Researcher: The target is 5-hydroxyisourate hydrolase: MNTLSSHVLDTTAGAPASGIAITLTSPNGKRYEGETDEDGRCKTWGVERLAAGTYSLRFHCEEYLLFHHGKSFYPFVDIHFILEEDGGHYHVPLLISPFGFSSYRGS

The starting nanobody, numbered sequentially along its chain, is: DVQLVESGGGLVQPGGSLRLSCAASESISSFNRIAWYRQGPGEQRELVAVIFKSGKTNYADSVKGRFTISRDNAKNMVYLLMSNLRPEDTAVYYCNRNILGPWGQGTQVTVSS

The predicted pose of the binder on its target:
């Protein structure tokens, strides 16, 4: 069984990006909601375990970027990734700025 | 399924003050954040102030030093104290946990001489 976390960092501010809503979409299309906390982290999705398959996270970052930086090239950012059978814990962070982003598999 | 209901709006002169209230249908102590938004005539809704579970706050530049957001977990209330109001603060004000909704009806604030 797999678990999932994310962390959003604001690379323009050099700080965690708090209060960003995130939609987790499972392989069968079911959606779960998360939100970054004060430290920019999201560890809970309203589901305790995740089966293998292709998932996506939609980071609803536009409001954050407009509020903190006055501009955003992105209406949202979608990251697709694959969970393996019994892969354990996956960490899928997002580094954001008004005109750029990066994501990777963290640890 | 949390209901958030805004109140406390009204007509006020420039330089005046109002306190907006946001009443929650269930405990707010577990909410990561609660925020006030506003939407002026012909404008998009904008984030005005946010308060986190820890009590930390952030404000839009246009309202810093004039508006204060606060929360009362015992009463399940969030407040926006608005002082030194300007005509450009005229808007419908909304409170919400996050942008995914649902949105309430809001409360109208009109600043006019």

Modeller: All structures and effects on binding here are a model's predictions, not measurements.

Researcher: Would ordering L to S at position 100 give me a better binder?

Modeller: No, a far worse one is predicted. In CDR3, L100 rests against target A21 and H60, and with serine the model finds no reliable binding arrangement. A small polar group probably cannot replace that hydrophobic cover.

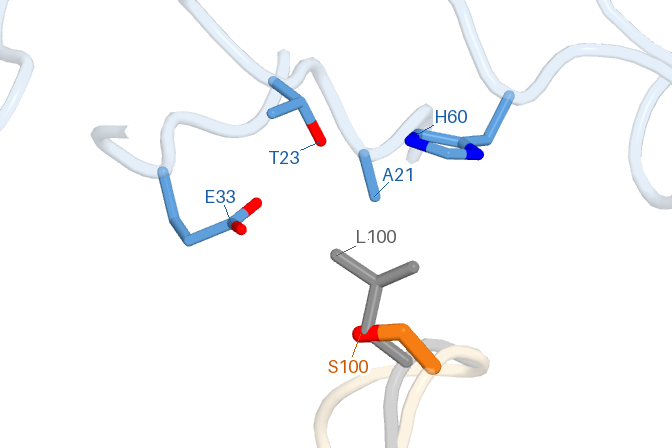
L to S at position 100, overlaid on the baseline pose near target A21 and H60, with the old side chain gray, the new orange and target residues blue. Only one of the repeated predictions is pictured each time, with dashes for its possible hydrogen bonds; only those that persist from model to model count as bonds in the text.

Researcher: How does Y to F at position 59 affect recognition?

Modeller: Predicted recognition is essentially the same. Either ring at this CDR2 position only grazes target F67, so the hydroxyl seems dispensable.

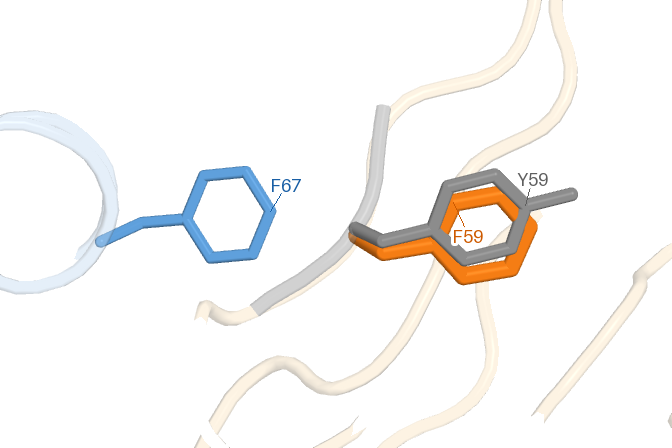
Y to F at position 59, near target F67.

Researcher: Is binding impaired by R to E at position 33?

Modeller: Yes, severely, the model predicts. Binder R33, in CDR1, lies against target G19 and E35 and forms a salt bridge with E63. The candidate has no dependable pose, probably because glutamate puts a negative charge between two acids.

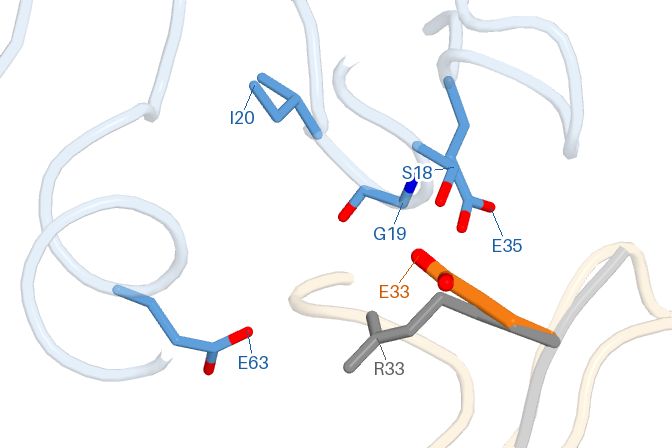
R to E at position 33, overlaid on the baseline pose near target G19, E35 and E63.

Researcher: Does N to Q at position 58 push affinity up or down?

Modeller: Up, by prediction. Both amides at this CDR2 position lean on target F67, in a helix. The longer glutamine may fit the ring better, though the contacts don't settle why. This becomes the baseline.

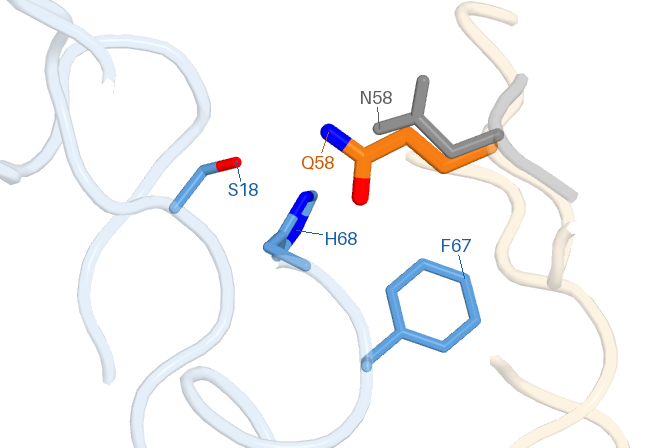
N to Q at position 58, near target F67 and H68.

Researcher: What would you expect from N to I at position 32 together with R to K at position 33?

Modeller: Probably stronger binding. In CDR1, I32 gives up asparagine's hydrogen bonds to target E35 and the T36 backbone but still lies against E35 and D37. Baseline R33 bridges target E35 and E63, whereas K33 keeps the E35 bridge and touches G19. Binder I99 also gains contact with target H60. Neither mutation can be credited alone, and both carry forward.

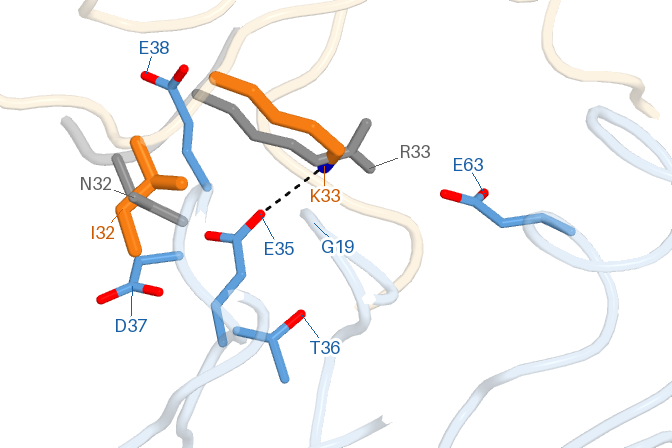
N to I at position 32 and R to K at position 33, near target G19, E35, D37 and E63.

Researcher: Would G to A at position 101 disrupt binding?

Modeller: No, it is predicted to enhance it. Neither residue makes lasting contact with the target, but binder R97 gains a salt bridge to target E33, and binder N98 a hydrogen bond to E35. Alanine restricts the backbone, so it may settle CDR3 into a useful shape. It joins the baseline.

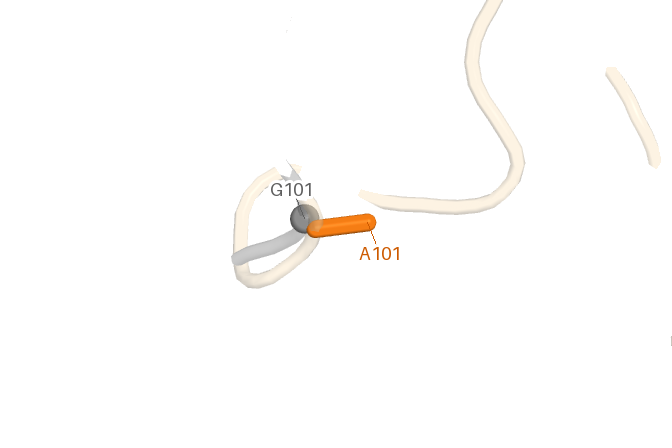
G to A at position 101, with no target residue close enough to show.

Researcher: Would L to R at position 100 give me a better binder?

Modeller: No, the prediction is worse. L100 now covers target A21, E33 and H60. Arginine retains H60 and forms a salt bridge with E33, but loses A21, while binder R97 loses its own E33 bridge. It apparently trades hydrophobic contact for a charge pair the binder already has. Leucine stays.

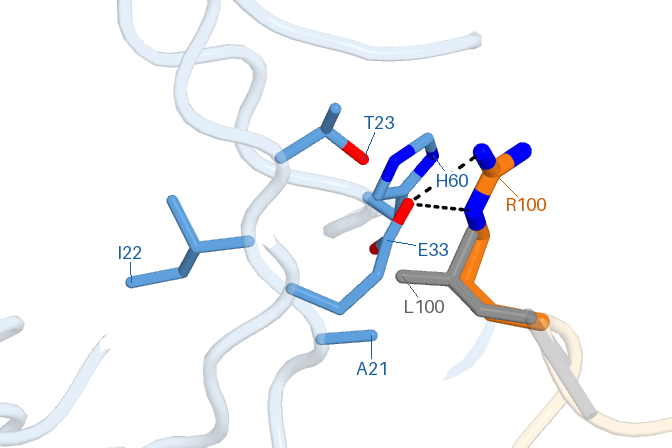
L to R at position 100, near target A21, E33 and H60.

Researcher: Help me understand what Y to L at position 59 does to recognition.

Modeller: It looks essentially unchanged in the model. Leucine skims target F67 as tyrosine does, and binder V50 loses its F67 contact without evident cost. Position 59 seems peripheral, and the baseline stands.

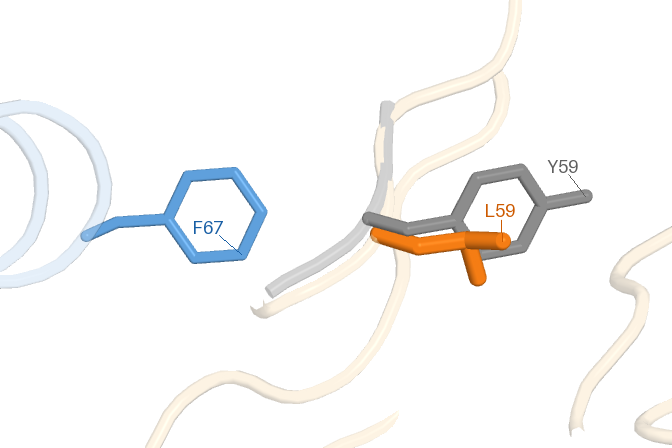
Y to L at position 59, near target F67.

Researcher: Does R to N at position 97 impair binding?

Modeller: Yes, predicted binding is much weaker. The short, neutral asparagine loses the salt bridge to target E33 and only brushes E35. Binder N98 also loses target A21 and its E35 hydrogen bond, and binder I99 loses H60, suggesting that arginine anchors this stretch of CDR3.

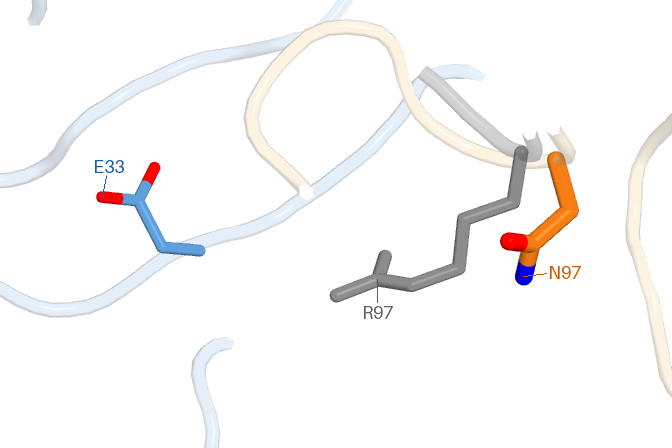
R to N at position 97, near target E33.

Researcher: In your opinion, which way does Q to E at position 58 move affinity?

Modeller: Neither way, it seems from the prediction. The similarly sized glutamate also rests on target F67, so length may matter more here than charge. The baseline keeps glutamine.

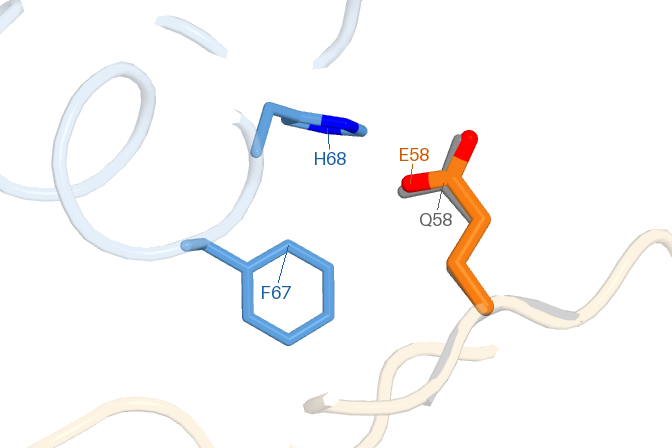
Q to E at position 58, near target F67 and H68.

Researcher: What, if anything, should N to P at position 98 do to binding strength?

Modeller: I expect it to weaken binding. N98 sits against target A21 and hydrogen-bonds to E33 and E35. Proline cannot donate such bonds and only grazes A21 and E63. Binder R97 switches from target E33 to E35, and binder K33 from E35 to E63. Binder I99 gains A21 while binder A60 loses F67, and this rearrangement apparently fails to compensate.

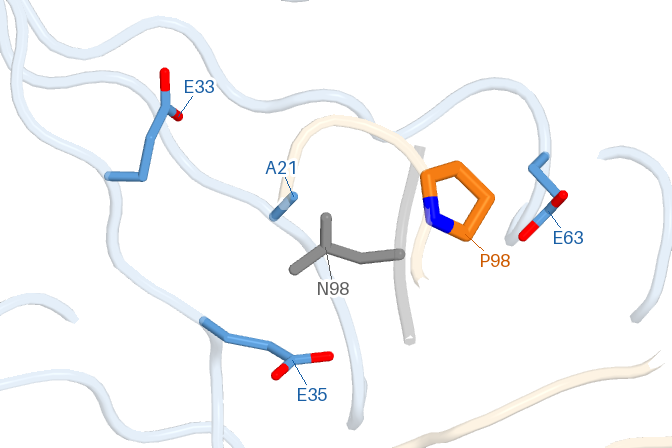
N to P at position 98, near target A21, E33, E35 and E63.

Researcher: Would binding be disrupted by I to W at position 99?

Modeller: Yes, badly, in the prediction. Isoleucine touches target H60, whereas tryptophan lies against E62, E63 and L66, with a backbone hydrogen bond to E63. However, binder R97 loses target E33, N98 loses A21, and framework A60 loses F67. The bulky ring probably displaces the loop, costing more than its new contacts return.

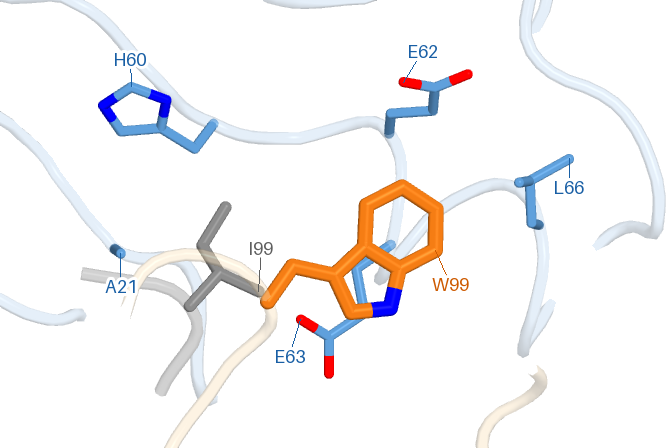
I to W at position 99, near target H60, E62, E63 and L66.

Researcher: Would ordering I to Y at position 32 with F to K at position 52 improve my binder?

Modeller: No, it is predicted to be far worse. Y32 meets the same target residues as isoleucine: E35, T36 and D37. In CDR2, F52 covers target S18 and E38, while lysine keeps only E38, without a salt bridge. Losing the aromatic face may hurt, as may tyrosine's bulk, and this candidate cannot separate the two.

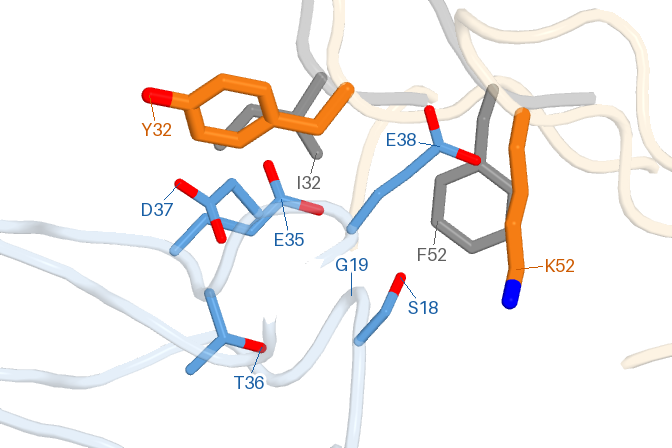
I to Y at position 32 and F to K at position 52, near target S18 and E35 to E38.

Researcher: I wonder how R to Y at position 97 affects recognition.

Modeller: Predicted recognition suffers. Tyrosine loses the salt bridge to target E33 and makes only glancing contact with E35. Binder N98 again loses A21 and its E35 hydrogen bond, and binder A60 loses F67. Bulk seems no substitute for positive charge, so arginine stays.

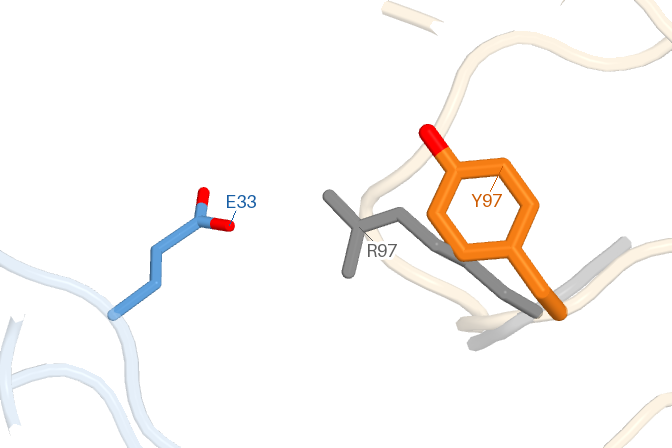
R to Y at position 97, near target E33.

Researcher: Is binding impaired by K to R at position 33 plus I to V at position 99?

Modeller: Yes, according to the model. Binder R33 bridges both target E35 and E63 but gives up lysine's contact with G19, including a hydrogen bond to its backbone. The smaller V99 touches target E63 instead of H60, and binder V50 loses F67. Either mutation could be responsible, and the extra salt bridge doesn't rescue the pair.

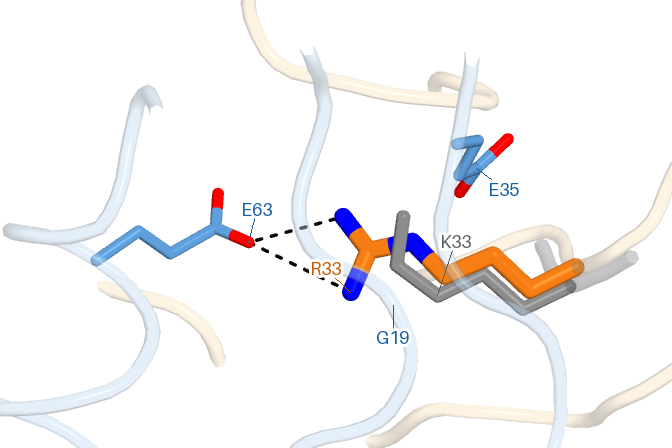
K to R at position 33, near target G19, E35 and E63.

Researcher: Do I to D at position 32 and N to E at position 98 together raise or lower affinity?

Modeller: They lower it sharply, by prediction, and no credible pose remains. Baseline I32 lies along target E35 to D37, and N98 hydrogen-bonds to target E33 and E35. Both mutations put acids beside acids, so repulsion is likely, though their shares are unknown.

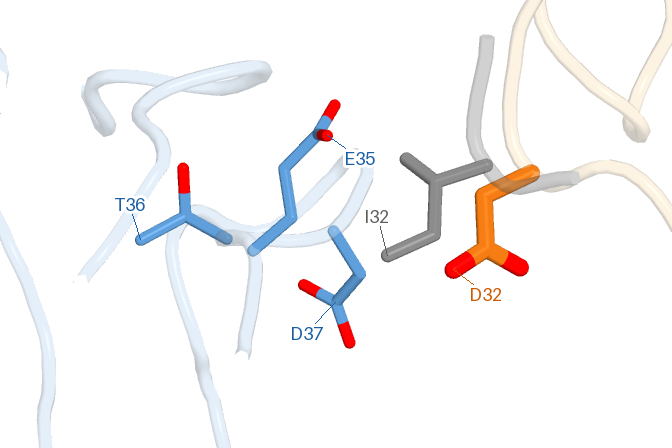
I to D at position 32, near target E35, T36 and D37.

Researcher: Which design comes out best, and what does this target want?

Modeller: The best carries N to I at position 32, R to K at position 33, N to Q at position 58 and G to A at position 101. It is predicted to bind far better than the start, with a confidently modelled interface.

Its sequence is: DVQLVESGGGLVQPGGSLRLSCAASESISSFIKIAWYRQGPGEQRELVAVIFKSGKTQYADSVKGRFTISRDNAKNMVYLLMSNLRPEDTAVYYCNRNILAPWGQGTQVTVSS

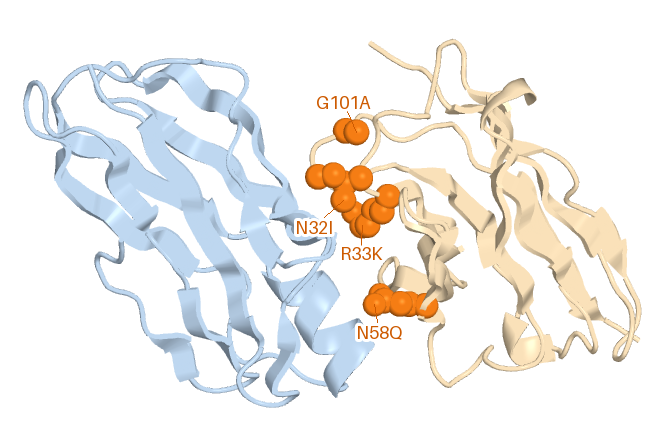
The final complex, with the target pale blue, the binder pale orange and side chains differing from the start as orange spheres.

Modeller: The predictions favor positive charges and hydrogen-bond donors facing the target's acidic strand: binder R97 to target E33, binder K33 to E35, and N98 to both. Binder Y37 and S54, never varied, hydrogen-bond to target E63 and E38.

Around these, they favor hydrophobic side chains: binder L100 over target A21 and H60, I99 against H60, and, on less direct evidence, I32 along E35 to D37 and F52 over S18 and E38. Target F67 is met by binder L47, V50, A60 and position 58, where glutamine or glutamate suits. Alanine at binder position 101 seems to help indirectly, while position 59 is tolerant.

The predictions discourage acids facing the acidic strand, removing the charge at binder position 97, proline at 98, tryptophan at 99, and polar replacements at 100. They also caution against a new contact that comes at the expense of the existing CDR3 network.